# Editing a nanobody against a Cyclic-phosphate processing Receiver domain-containing protein

The target is a Cyclic-phosphate processing Receiver domain-containing protein from Oscillospiraceae.

Target sequence: MKLFLDDIRNEPSGYVLVRSFEDCIFELGTKDYDTVSLDYSLGERFTGLDVLKWMVRNNKFPKSLNIHSTHSYGRSEMAYYIHTHFPKGYLFTMGAAK

Starting nanobody, numbered sequentially rather than by an antibody scheme: QVQLQESGGGLVQAGGSLRLSCAASGSDFEIVAMGWYRQAPGKQRELLASIDDDDITIYADSVKDRFTISRDNAKNTVYLQINSLKPEDTAVYYCNSLVLGENNLAAFYWGQGTQVTVSS

All structures and outcomes described here are predictions from a structural model, and none has been checked by experiment.

## The CDRs along the target helix

What happens when G35Y puts a large aromatic ring into the binder's CDR1?

Result: The edit is predicted to be neutral, and the starting design remains the best design so far. G35 only grazes target Y80, and the tyrosine only grazes target S76. Binder A33 and Y37 lose contact with Y80, and Y37 also loses its hydrogen bond to target T84. The contacts do not explain why these losses are tolerated.

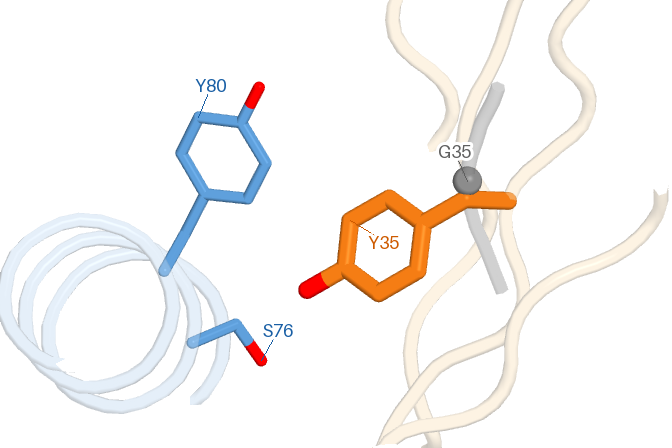
G35Y near target S76 and Y80, with the old side chain in gray, the new one in orange and target residues in blue. These views use one predicted model apiece and draw its polar contacts as dashes; the text counts only contacts that most of the models share.

How does the design respond to D54E, a longer acid in CDR2?

Result: By the model, this variant is about as likely to bind as the start, and it is not kept. Both acids rest against target S72 and hydrogen-bond to it, so the extra methylene seems to fit without adding anything.

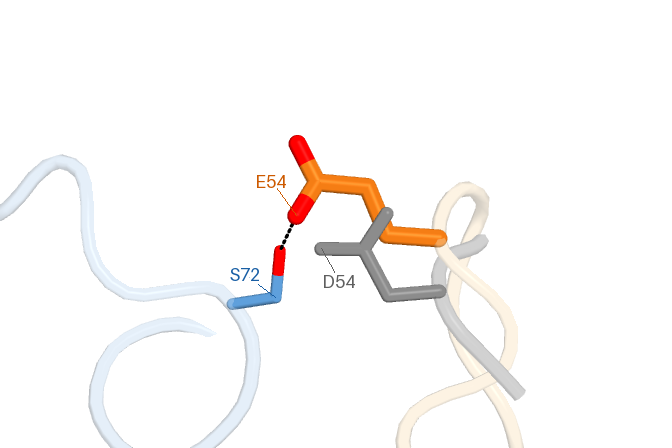
D54E beside target S72.

What does removing a CDR3 ring with F108A do?

Result: The variant is a far poorer predicted binder, so F108 stays. The phenylalanine nestles among target A79, Y80, H83 and F92, whereas alanine scarcely reaches H83. The nanobody shifts: its A33 and L47 leave Y80, and its Y37 loses the hydrogen bond to target T84. New contacts from binder D52 to target S72 and binder W110 to Y80 do not compensate. The ring probably anchors the binder in this largely aromatic patch.

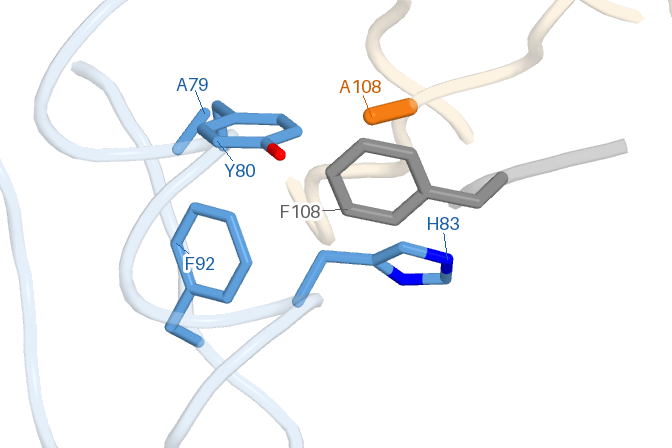
F108A among target A79, Y80, H83 and F92.

How does A33G, which takes a methyl group from CDR1, fare?

Result: It is predicted to destabilize the complex and is dropped. A33 lies against target Y80, while glycine makes no lasting contact. The hydrogen bonds from binder Y37 to target T84 and from binder N96 to Y80 also disappear. Glycine may both remove a small nonpolar surface and loosen the backbone that positions nearby residues.

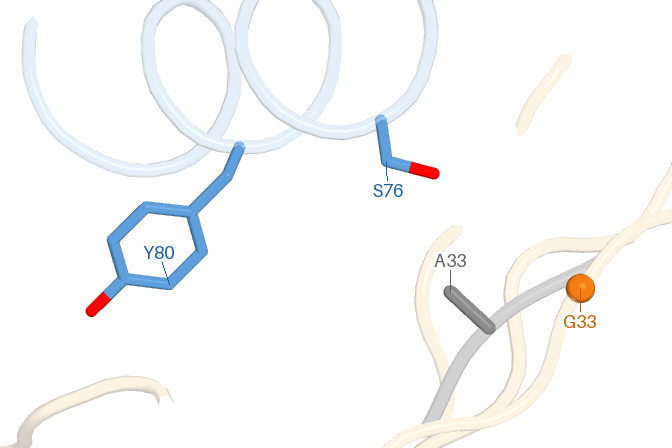
A33G with target S76 and Y80.

What follows from D53E, which lengthens another CDR2 acid?

Result: The predicted effect is neutral, and D53 is retained. Either acid forms a salt bridge with target R75. Glutamate also touches target S72, and binder D52 gains a hydrogen bond to the backbone of target Y73, but these additions bring no evident benefit.

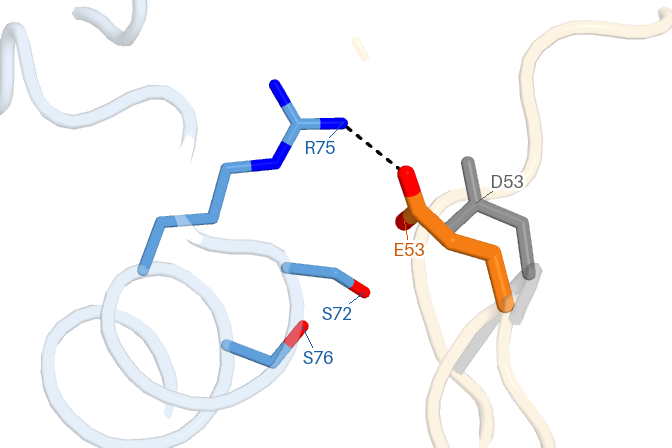
D53E with target S72, R75 and S76.

## CDR3, the target loop and the aromatic patch

Does L105Y, an aromatic replacement in CDR3, change the prediction?

Result: The variant is an equally plausible binder in the model and is not carried forward. Leucine skims target L91, F92 and T93, while tyrosine settles more firmly against L91 and T93. Binder N104 meanwhile loses its packing against target M94, so the gain and loss may cancel.

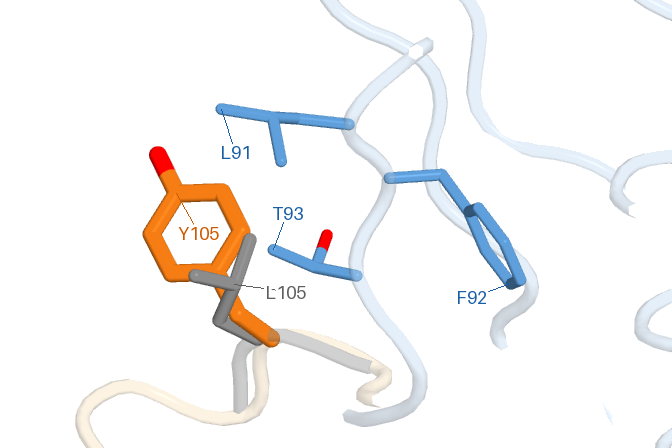
L105Y alongside target L91, F92 and T93.

What comes of adding a negative charge next door with N104D?

Result: The edit is predicted to neither stabilize nor destabilize the complex, so the start is still the best design so far. Both residues lean on target M94 and form a backbone-to-backbone hydrogen bond with it. That bond does not use the side chain, which may be why trading an amide for an acid matters little.

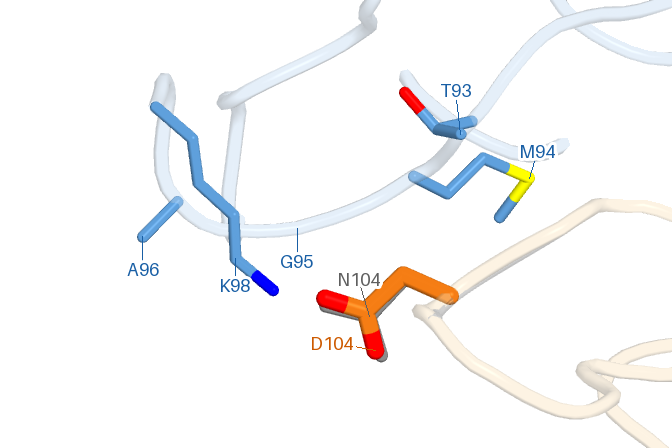
N104D near target T93, M94, G95, A96 and K98.

And if N104G removes that side chain altogether?

Result: This variant is a better predicted binder and becomes the best design so far. Glycine keeps the backbone hydrogen bond to target M94 but gives up the packing against it. Binder A106 also loses contact with M94, as does binder A33 with target Y80. These losses do not explain the improvement. One possibility is that glycine lets CDR3 pair with the target backbone under less strain.

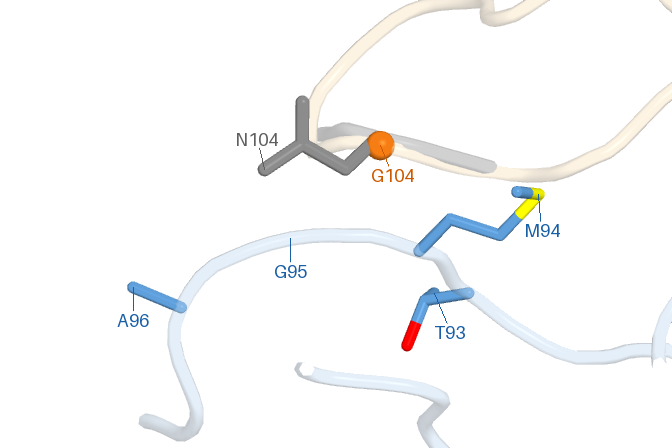
N104G near target T93, M94, G95 and A96.

With G104 in place, what is the effect of S97M near the base of CDR3?

Result: The edit is predicted to be deleterious and is discarded. Serine has only a glancing contact with target Y80, and methionine finds no steady partner. Over in CDR2, D54 loses its hydrogen bond to target S72. The longer side chain may disturb the nanobody's own packing and affect the interface indirectly.

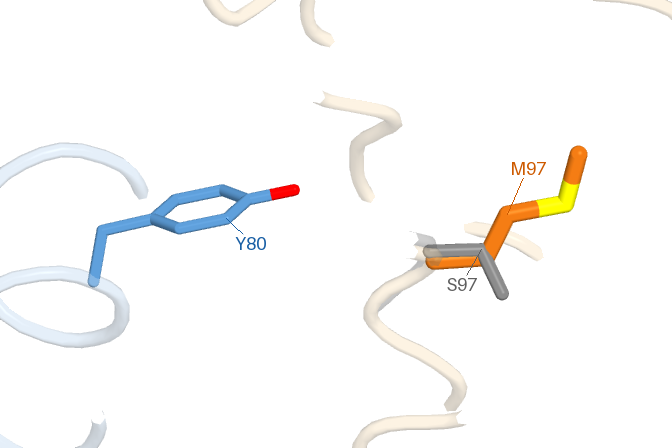
S97M with target Y80.

How does F108T, with its small polar side chain, compare with the best design so far?

Result: By the model, the variant is far less likely to bind, and it is set aside. Threonine touches and hydrogen-bonds to target H83 but abandons target A79, Y80 and F92. Binder G35 loses a backbone hydrogen bond to Y80, binder S50 loses contact with that ring, and binder Y37 no longer bonds to target T84. Binder L105 gains contact with target L91. A hydrogen bond appears to be a poor substitute for the broad surface of phenylalanine.

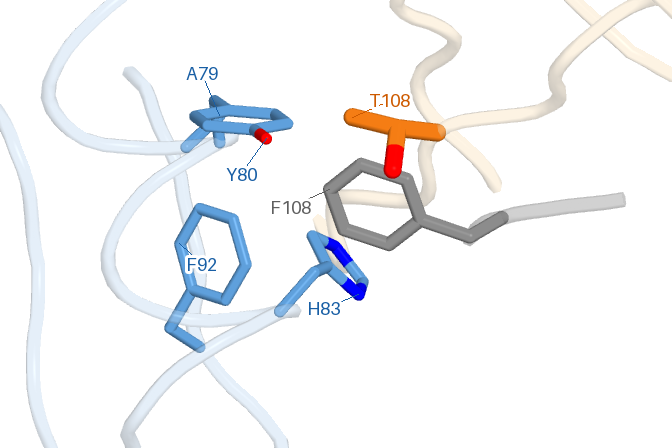
F108T among target A79, Y80, H83 and F92.

What happens when L98I moves a side-chain branch closer to the CDR3 backbone?

Result: The edit is predicted to destabilize the complex greatly, so L98 stays. Leucine spans target Y80 and M94, while isoleucine reaches only Y80. Binder V32 picks up M94, but the hydrogen bonds from the binder's G35 backbone to Y80 and from its Y37 to target T84 are lost. Since these isomers are similarly hydrophobic, shape is the likely cause.

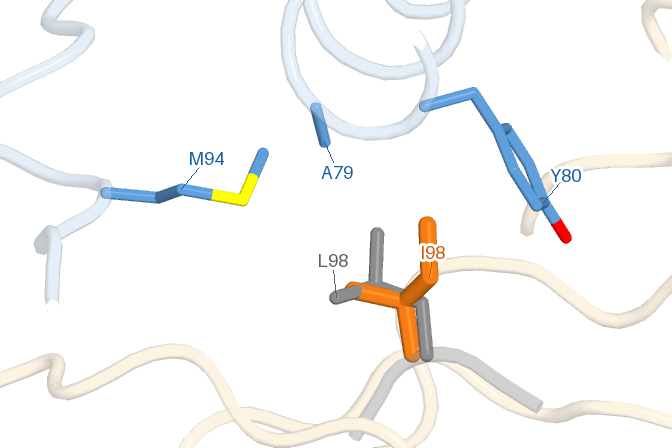
L98I with target A79, Y80 and M94.

What does a hydrophobic side chain do in G104L?

Result: It gives a poorer predicted binder, and glycine is kept. Leucine preserves the backbone bond to target M94 and adds packing against target M94 and G95. Binder L98 also gains contact with target A79, and binder A106 with M94. With asparagine, aspartate and leucine all behind glycine, backbone freedom seems to matter more here than added contact.

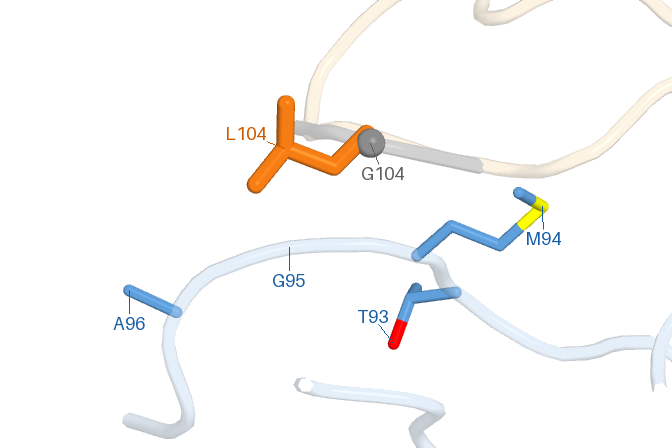
G104L near target T93, M94, G95 and A96.

## CDR2 and the helix from S72 to Y80

How does D52I, which swaps a CDR2 acid for a nonpolar residue, turn out?

Result: It is predicted to be neutral and is not adopted. Aspartate touches and hydrogen-bonds to target S72, whereas isoleucine lies across target S72, Y73 and S76. Binder D53 now bonds to S72, and binder N96 and L98 gain contact with target Y80 and A79, respectively. In return, binder G35 loses its backbone bond to Y80, and binder Y37 loses its Y80 contact and its bond to target T84. The changes appear to balance.

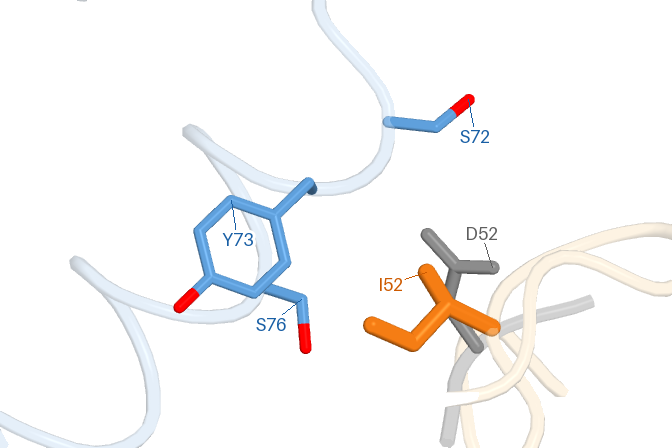
D52I facing target S72, Y73 and S76.

What about D52N, which removes the charge but keeps the shape?

Result: The model makes this variant more likely to bind, and D52N joins N104G in the best design so far. Asparagine keeps a hydrogen bond to target S72 and also bonds to the S72 backbone and to target S76. Binder A33 regains target Y80, while binder D54 stops packing against S72. An amide can donate hydrogen bonds as well as accept them, which probably suits these hydroxyl and backbone groups better than a carboxylate or a hydrocarbon does.

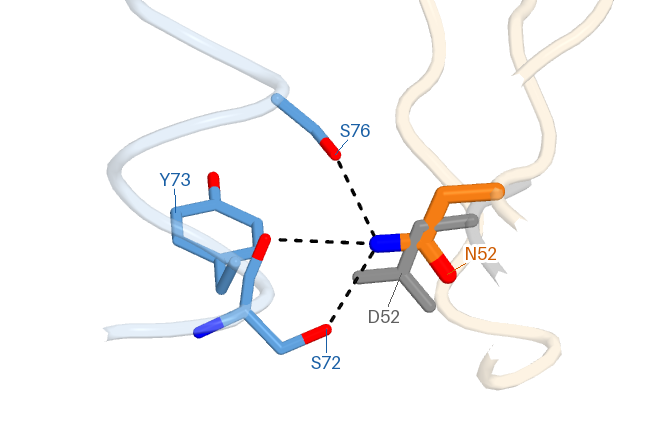
D52N facing target S72, Y73 and S76.

What does S50I do by placing a larger, nonpolar residue at the start of CDR2?

Result: The edit is predicted to stabilize the complex and is added to the best design so far. Both residues contact target Y80, but isoleucine presumably offers the ring a better hydrophobic surface. The backbone of binder L98 gains a hydrogen bond to Y80, and binder D54 again rests against target S72, although binder A33 loses its Y80 contact.

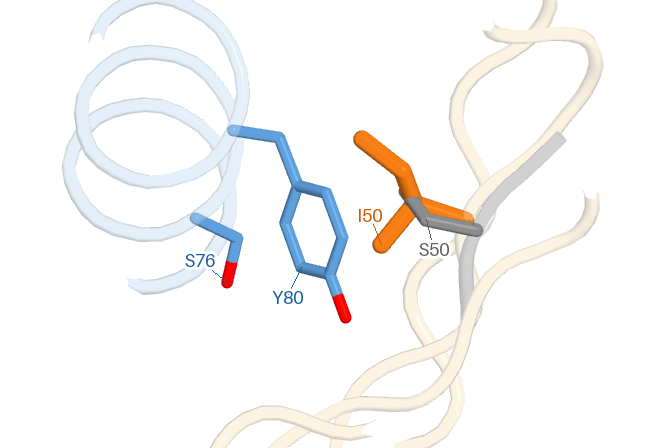
S50I beside target S76 and Y80.

## CDR3 and CDR1 around target M94 and Y80

How does the complex respond to an aromatic ring in CDR3 with L100F?

Result: The variant is a poorer predicted binder, so L100 remains. Phenylalanine keeps leucine's contact with target M94 and extends to target R75, while binder I56 gains contact with target S72. However, the backbone bond from binder L98 to target Y80 is lost. The bulkier ring may nudge CDR3 out of its preferred position.

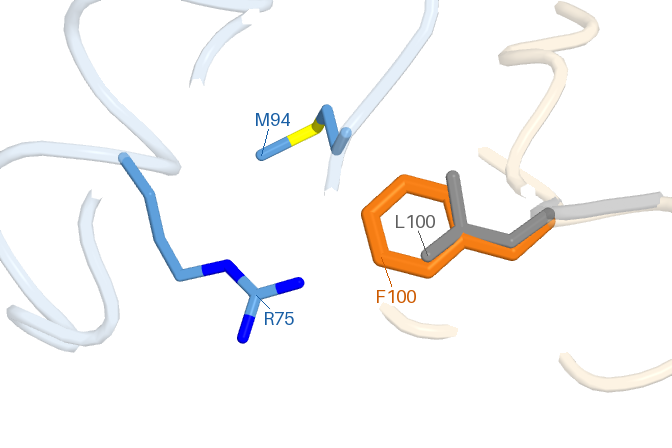
L100F with target R75 and M94.

What is the effect of G35S, which adds a small hydroxyl side chain to CDR1?

Result: Predicted binding is essentially unchanged, and G35 is retained. Where glycine only brushes target Y80, serine sits against it and forms a hydrogen bond. The cost of stripping water from the hydroxyl may offset that bond.

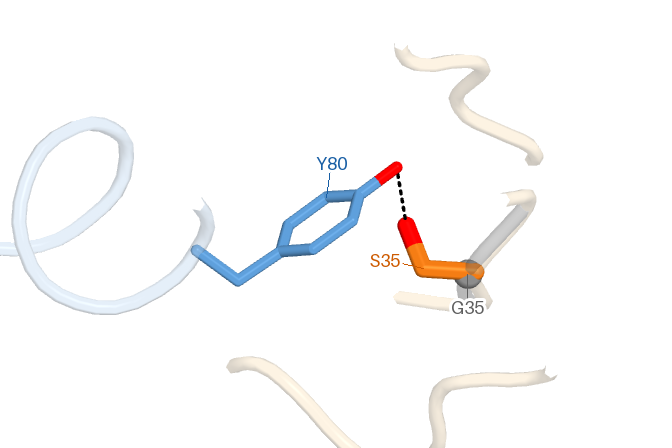
G35S beside target Y80.

How does F108L, still hydrophobic but no longer aromatic, fare?

Result: The edit is predicted to be strongly deleterious and is rejected. Leucine holds on to target Y80 and H83 but misses target F92. Hydrogen bonds from binder N96 to H83 and from the binder's L98 backbone to Y80 vanish, as does the packing of binder D54 against target S72. Binder A33 and A106 regain target Y80 and M94, respectively, without rescuing the variant. Alanine, threonine and leucine all lose F92, suggesting that this site needs the reach and flat face of the ring.

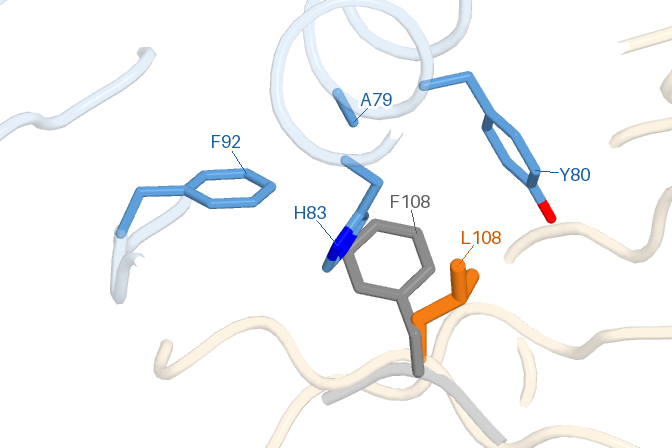
F108L among target A79, Y80, H83 and F92.

What happens when S97A trims a hydroxyl from CDR3?

Result: The variant is about as good a predicted binder as the best design so far and does not replace it. Both residues make only marginal contact with target Y80, and the backbone bond from binder L98 to Y80 is lost without evident cost. Taken with S97M, this suggests that small size matters more here than the hydroxyl.

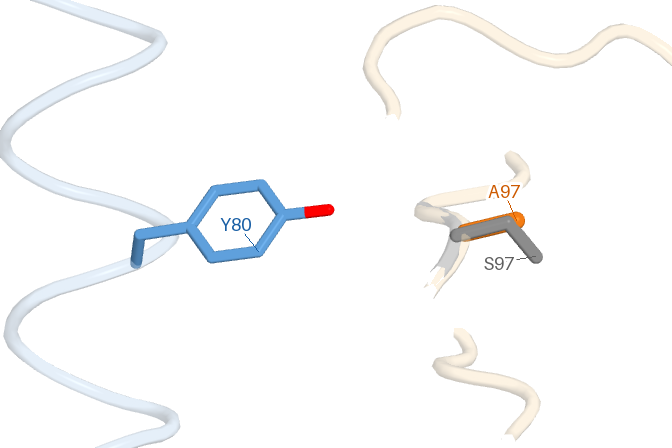
S97A with target Y80.

## The whole interface

The best design overall carries S50I, D52N and N104G. It is a far better predicted binder than the start, and the model is confident in its interface.

Final sequence: QVQLQESGGGLVQAGGSLRLSCAASGSDFEIVAMGWYRQAPGKQRELLAIINDDDITIYADSVKDRFTISRDNAKNTVYLQINSLKPEDTAVYYCNSLVLGENGLAAFYWGQGTQVTVSS

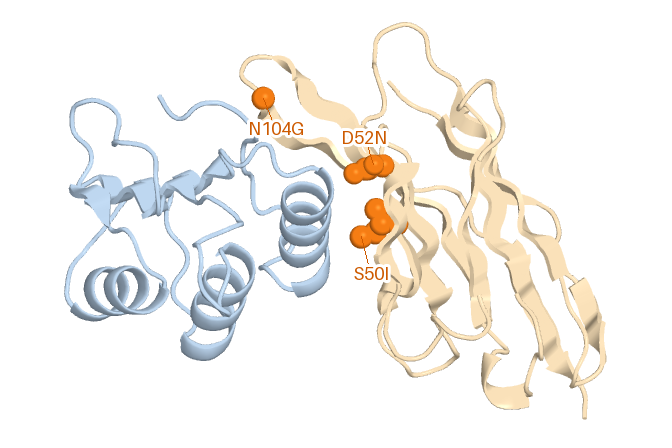
The final complex, with the target in pale blue, the binder in pale orange and the edits S50I, D52N and N104G marked by orange spheres.

The predictions favor a binder that surrounds target Y80 with well-fitted nonpolar and aromatic side chains, here Y37, L47, I50, L98 and F108. The most sensitive binder positions tested are 108, where phenylalanine also reaches target H83 and F92, and 98, where leucine is far preferable to its isomer. Binder Y37 and N96 add hydrogen bonds around this patch, and W110 rests against H83, though none of these was edited.

At target S72 and S76, the model prefers a neutral amide at binder position 52, while either acid serves at 53 and 54. Along target F92 and M94, binder A106 and G104 pair backbone to backbone, with glycine favored at 104 and leucine preferred to phenylalanine at 100.

The predictions argue against shrinking binder F108, changing the branching of L98, putting a long side chain at 97 or 104, or reducing A33 to glycine. They also caution against adding contacts for their own sake, since new ones at binder positions 35, 53 and 105 bring no predicted gain.